# Pairing with a strand and covering a helix on SRP9

How does a small protein recognize a surface that asks for two kinds of chemistry? This site on the signal recognition particle 9 kDa protein (SRP9) from Neognathae offers a strand edge whose backbone can accept a hydrogen-bonding partner. Beside it runs a helix bearing both greasy and charged side chains. Our 92-residue minibinder has to accommodate both.

Target sequence: MPHYQAWEEFTRAAEKLYLADPMKVRVVLKYRHCDGNLCIKVTDDVACLLYRTDQAQDVKKIEKFHSQLMRLMVSKESRSAAMETD

Starting binder: DDEDFFDEIIEYIEEYFDDDDKRARLVIRVLRRFRDIASALPRRRPLAAAITISDDEIELELTPAADGEPIVVSFSKDGGNGVIYIVANGRD

Here is the predicted structure of the unmutated complex.
């Protein structure tokens, strides 16, 4: 069973983990073709946060959140949404 | 600049996989978003992106890098058949 069954709990925990120490956090996106399983993992090698789905309706929110994390990781402003501070 | 490097990786994936391969389509969408995000930011932190493709799975891993390190995008297939790109803030 994944550690998080609710999307909102996963995203909140993942953002909290990232903001605690941005340089320790890795983000993994994994897709398995045989069953269409999409998994997003956020980890600092101590905590491991997972959300997994095989439902097409979940793909867009996962990709959107993945893009938000990517923006945080490449932005000089690691704590806030850089787009909102413009 | 950054757009050219990401576009080259995307073209490689498009040539390697069938048009309807969902693994490739997912990675291409993510790479396009990465390209767009990187292009829109005047200053960026380094980030490593690794793409691993196997017969049944595709994995994309984002790892933060220290300031001054290049942005690295790497590509591998089943331990050895891939194209590795290095994308830096300011190239290679």
């Amino acid at each position: 069973m994944p550690h998080y069954q609710a999307w909102e709990e996963f995203t909140r925990a993942a953002e909290k983990l990232y903001l605690a120490d941005p340089m320790k956090v890795r983000v993994v996106l994994k897709y398995r073709h045989c069953d269409g399983n999409l998994c997003i993992k956020v980890t600092d090698d101590v905590a491991c946060l997972l959300y997994r789905t095989d439902q097409a309706q979940d793909v867009k929110k996962i990709e959107k959140f993945h893009s938000q994390l990517m923006r945080l990781m490449v932005s000089k402003e690691s704590r806030s949404a850089a787009m909102e501070t413009d | 600049d950054d757009e050219d490097f990401f576009d080259e990786i995307i073209e490689y994936i498009e040539e390697y996989f069938d048009d309807d391969d969902k693994r490739a389509r997912l990675v291409i969408r993510v790479l396009r978003r990465f390209r767009d995000i990187a292009s829109a930011l005047p200053r960026r932190r380094p980030l490593a992106a690794a793409i691993t493709i196997s017969d049944d799975e595709i994995e994309l891993e984002l790892t933060p890098a220290a300031d001054g390190e290049p942005i690295v995008v790497s590509f591998s297939k089943d331990g050895g058949n891939g194209v590795i790109y290095i994308v830096a803030n300011g190239r290679d």

Every structure and outcome here is predicted by computation, and none is measured.

At the start, the binder's second strand pairs with target V27, L29 and Y31, while its second helix lies along target E63, H66 and M70. Each design edits the baseline, meaning the best binder so far, and is compared with it.

## Design 1

What happens with R23G and A24I in the binder's second helix?

Result: The design ranks better. Glycine gives up most of arginine's contact with target Y31, but I24 reaches target Y31 and H33, where alanine had no lasting partner. A branched hydrocarbon plausibly suits these rings, though the edits cannot be credited separately. Both enter the baseline.

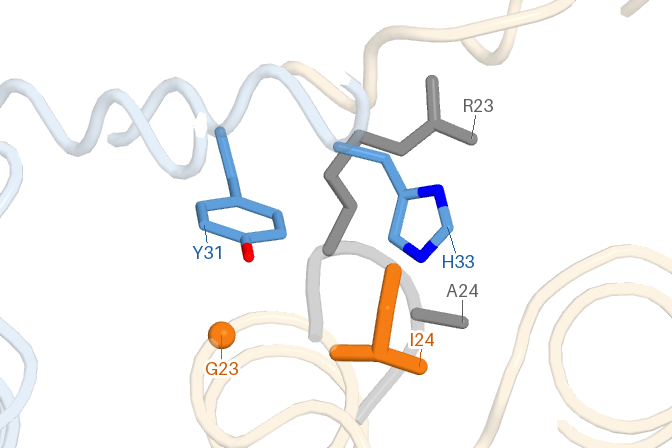
R23G and A24I near target Y31 and H33, with the old binder laid onto the new pose; old side chains are gray, new ones orange and target residues blue. Here and below, any dashes link polar atoms that lie close in one sampled model; a bond that most other predictions lack is treated as absent in the text.

## Design 2

How do K22Q in that helix and A66K in a loop fare?

Result: The ranking is about level, so the baseline stays. Binder K22 rests against target A56, whereas glutamine only brushes A56 and V59. Binder position 66 grazes target M23 either way. Neither lysine seems decisive at these margins.

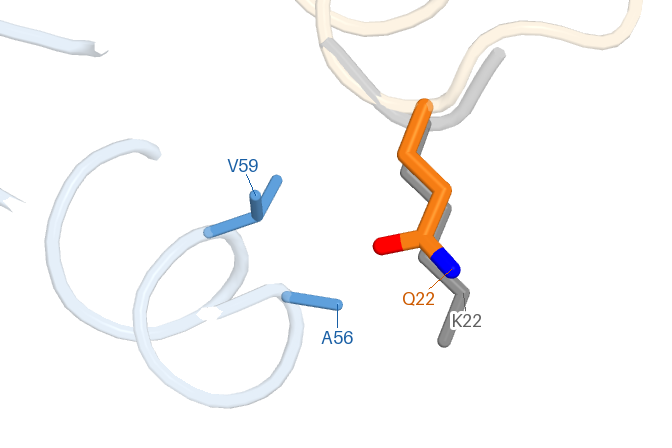
K22Q beside target A56 and V59.

## Design 3

What follows from D18Q in a loop and T63A in the second strand?

Result: There is no clear predicted change, and neither edit is kept. Binder position 18 loses a faint touch on target H33, and P64 loses target M73. Alanine still meets target R26, suggesting that threonine's hydroxyl is dispensable.

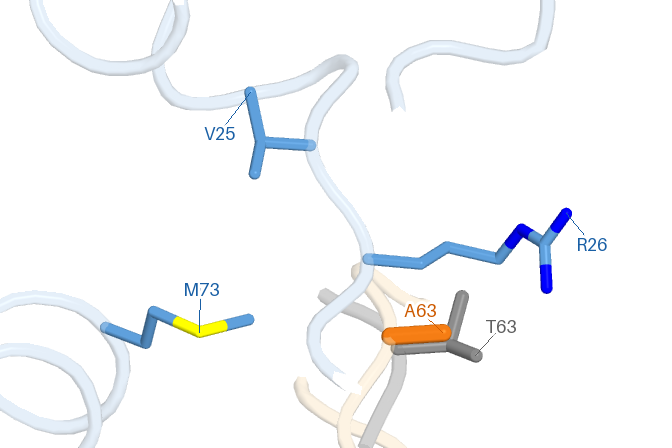
T63A with target V25, R26 and M73.

## Design 4

What about E59M and P64E, both in the second strand?

Result: The modelled interface deteriorates, and the baseline stands. Methionine retains contact with target V28 and K30 but cannot form glutamate's salt bridge to K30. Binder E64 gains a bridge to target R79, yet replaces a proline nestled against target M23, V25 and M73 and loses V25. Placing charge on this greasy patch may be costly, as may the lost bridge.

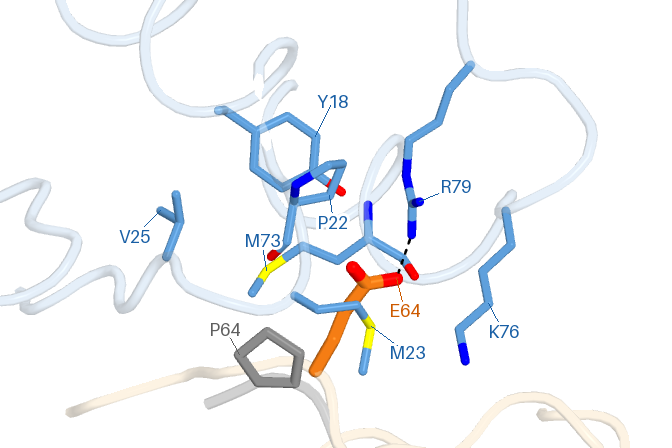
P64E among target Y18, P22, M23, V25, M73, K76 and R79.

## Design 5

Where do L60Q and P64A, on the same strand, take us?

Result: The design ranks far worse and is dropped. The binder adopts a different pose in which neither position holds the target. Gone are L60's backbone hydrogen bonding with target L29 and P64's nonpolar contacts. Glutamine has the same backbone groups as leucine, so the side chains presumably help seat the strand, although we cannot apportion the loss.

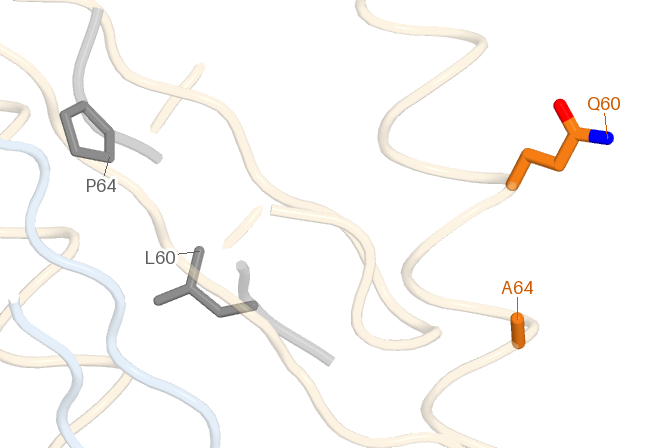
P64A and L60Q, with the old binder laid onto the new pose and no target residue near enough to draw.

## Design 6

What do the loop edits D56E and R91N do?

Result: The ranking hardly moves, leaving the baseline in place. Binder D56 hydrogen-bonds to the backbones of target H33 and C34. The longer glutamate keeps the H33 backbone pairing but loses C34, while binder D55 adds a bond to H33, perhaps compensating. Position 91 stays clear of the target.

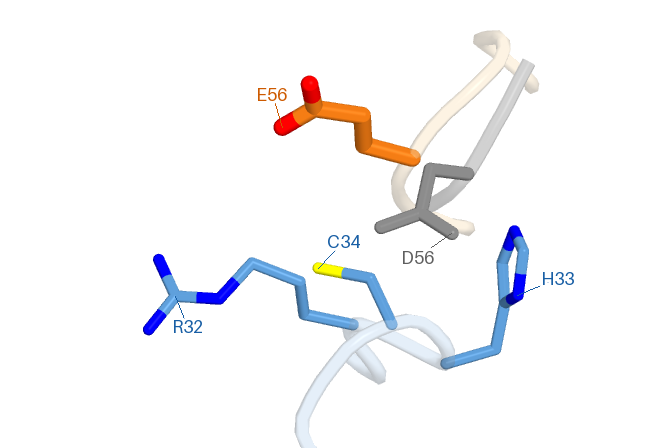
D56E near target R32, H33 and C34.

## Design 7

How does loop edit R45L combine with strand edit L60I?

Result: Neither a predicted gain nor a loss emerges, so neither is adopted. Leucine keeps contact with target V74 and removes a positive charge near target R79, but the backbone bond to V74 disappears. These effects may cancel. Binder I60, still hydrophobic, preserves the pairing with target L29.

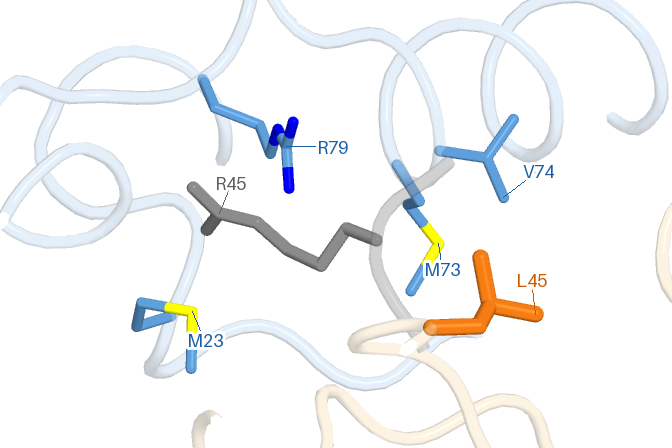
R45L with target M23, M73, V74 and R79.

## Design 8

What comes of trimming the second strand with E57A and L62A?

Result: The design ties roughly with the baseline, which remains. Binder A57 still touches target K30 and R32, without the salt bridge to K30. A62 loses target M73 but keeps M70 and its backbone pairing with V27. Here the backbone apparently matters more than side-chain length.

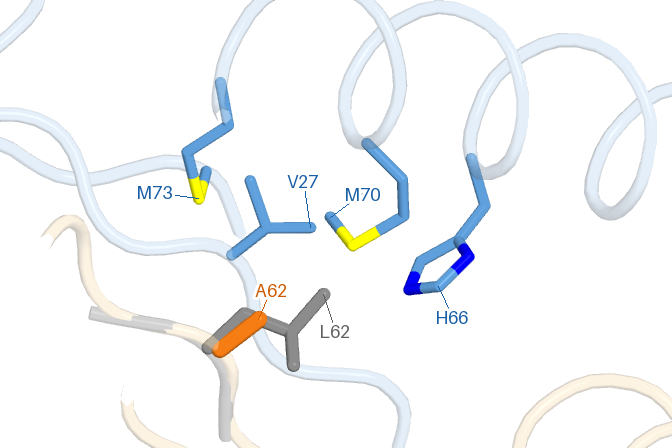
L62A among target V27, H66, M70 and M73.

## Design 9

And if the loops receive D56A and D92S?

Result: The two binders rank about equally, and the edits are set aside. Alanine loses the hydrogen bonds to target H33 and C34 and only skims Y31, R32 and H33. Binder position 92 has no lasting contact in either form. D56's bonds therefore look expendable.

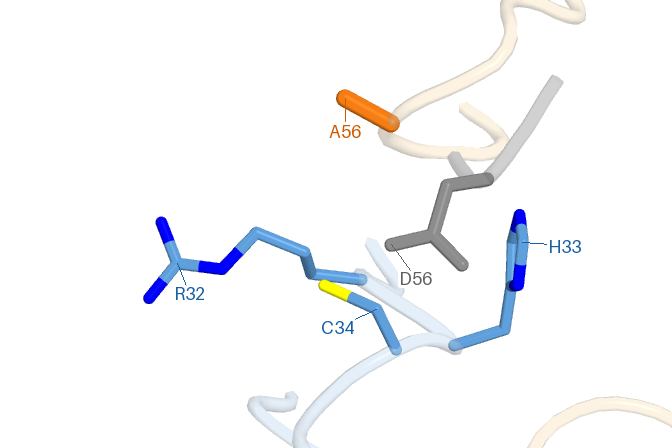
D56A near target R32, H33 and C34.

## Design 10

What is the effect of G23D in the helix with D56S in the loop?

Result: A large predicted loss rules out the pair. The pose shifts, binder D21 loses its hydrogen bond and contact with target Y31, and F17 leaves target H33. Binder D23 only grazes H33, while S56 keeps its backbone pairing there. Since position 56 tolerates glutamate and alanine, suspicion falls on the new carboxylate in the helix, though it is untested alone.

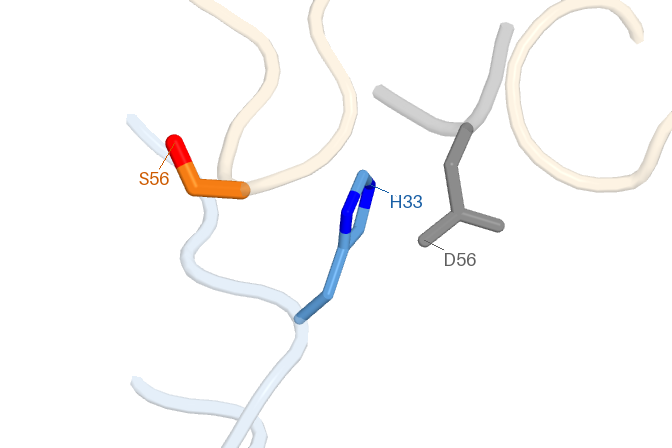
D56S by target H33, with the old binder laid onto the new pose.

## Design 11

How does the binder respond to V30Y in the helix and E57K in the strand?

Result: It is far inferior by the score, and the baseline holds. Tyrosine extends valine's contact with target H66 to M70. Lysine loses the salt bridge to target K30, and binder F17 and D21 lose contacts with target H33 and Y31 respectively. Design 8 tolerates losing that bridge, so repulsion near target K30 and R32, crowding by tyrosine, or both are likelier causes.

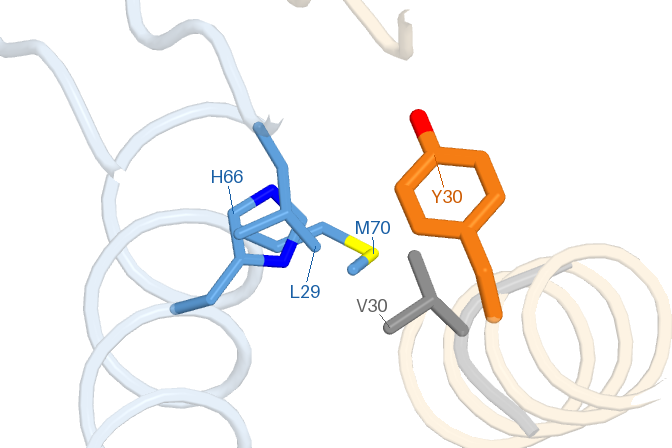
V30Y with target L29, H66 and M70.

## Design 12

What do K22P in the helix and G90A in a loop bring?

Result: The predicted standing is essentially unchanged, as is the baseline. Proline meets target A56 as lysine does, and binder position 90 remains off the interface. Proline often disrupts helices but is probably tolerated this close to the beginning of one.

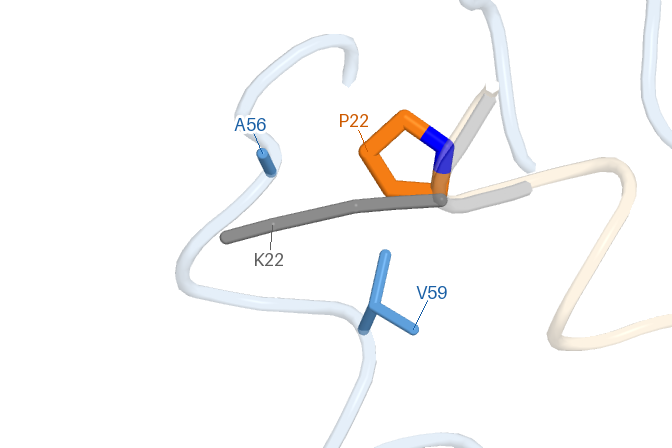
K22P beside target A56 and V59.

## Design 13

What if we make L47K in the first strand and D56R in the loop?

Result: This design ranks much worse and is discarded. Binder L47 covers target M73 and V74, but lysine abandons both and only brushes target E77. R56 retains backbone pairing with target H33 and loses C34. Lost hydrophobic cover is a plausible cause, although arginine near target R32 may contribute.

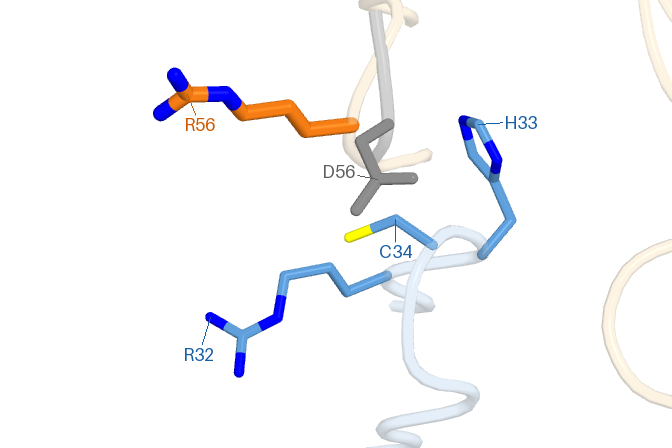
D56R near target R32, H33 and C34.

## Design 14

How does L60I in the strand fare alongside A65I in the following loop?

Result: The modelled interface improves, and both edits join the baseline. Binder I60 keeps the backbone pairing with target L29, and I65, like alanine, only grazes target M23. Elsewhere, binder L26 gains target L29, R33 no longer sits near the like-charged target R71, and F34 loses target M70. Isoleucine favors extended backbones, which may help, but these contacts do not clearly explain the gain. L60I brings none when paired with R45L in design 7.

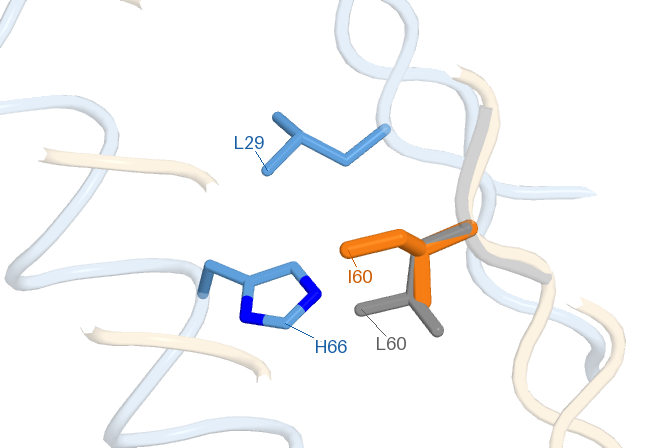
L60I with target L29 and H66.

## Design 15

What happens when the helix takes G23R and I24V?

Result: The design ranks about even, so G23 and I24 remain. Arginine reaches target Y31, G36, L38 and V59 and hydrogen-bonds to the backbones of G36 and D54. The shorter valine keeps target Y31 but loses H33, and binder D21 lets go of both. Gains and losses may offset each other.

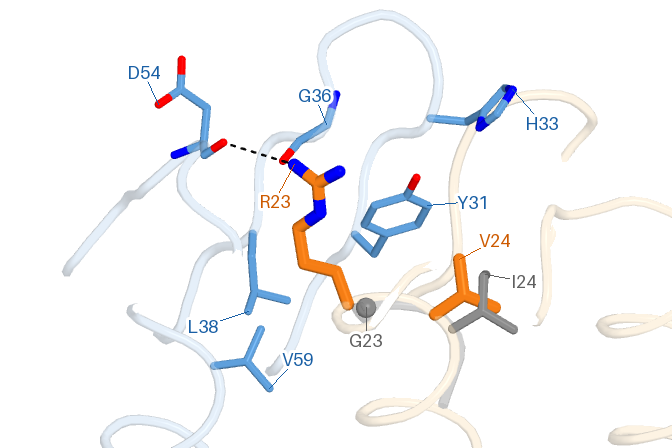
G23R and I24V among target Y31, H33, G36, L38, D54 and V59.

## Design 16

What follows from R29D in the helix and T63G in the strand?

Result: The outcome is a predicted loss, and the baseline is retained. Binder R29 forms a salt bridge with target E63, whereas aspartate sets two negative charges together. Glycine loses most of threonine's contact with target R26, and binder P64 leaves target M73. Repulsion is a natural explanation, but glycine may also loosen the strand.

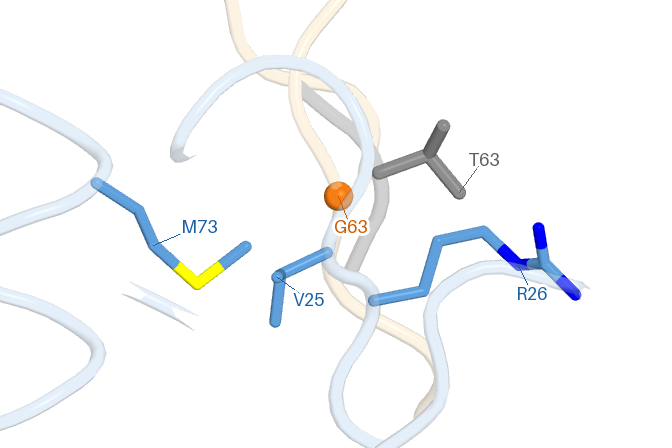
T63G with target V25, R26 and M73.

## What this target asks of a binder

The best overall is design 14, carrying R23G, A24I, L60I and A65I. It ranks far better than the start, with a confidently predicted interface.

Final binder: DDEDFFDEIIEYIEEYFDDDDKGIRLVIRVLRRFRDIASALPRRRPLAAAITISDDEIEIELTPIADGEPIVVSFSKDGGNGVIYIVANGRD

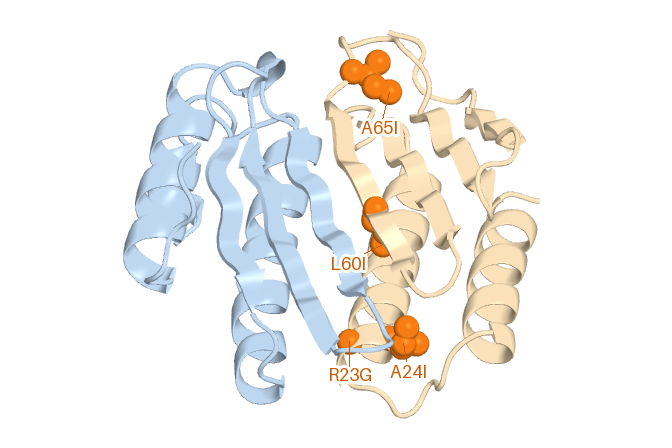
The final complex, with the target pale blue, the binder pale orange and side chains that differ from the start as orange spheres.

The predictions favor an intact strand, with binder positions 58, 60 and 62 paired to the backbones of target Y31, L29 and V27. They favor a hydrophobic residue at 60, while 62 tolerates alanine. Nonpolar side chains suit the surrounding patches: binder I24 against target Y31 and H33, V30 against H66, L47 against M73 and V74, and P64 against M23, V25 and M73.

The favored charges are complementary, with binder R29 and R33 facing target E63 and acidic or neutral residues along the basic target strand. Binder positions 22 and 56 accept several replacements, and position 23 accommodates glycine or arginine.

The predictions disfavor designs with polar or charged residues at binder 47, 60 or 64, aspartate at 23 or 29, or lysine at 57 together with tyrosine at 30. Each of those losses comes from paired edits, so individual blame remains an inference.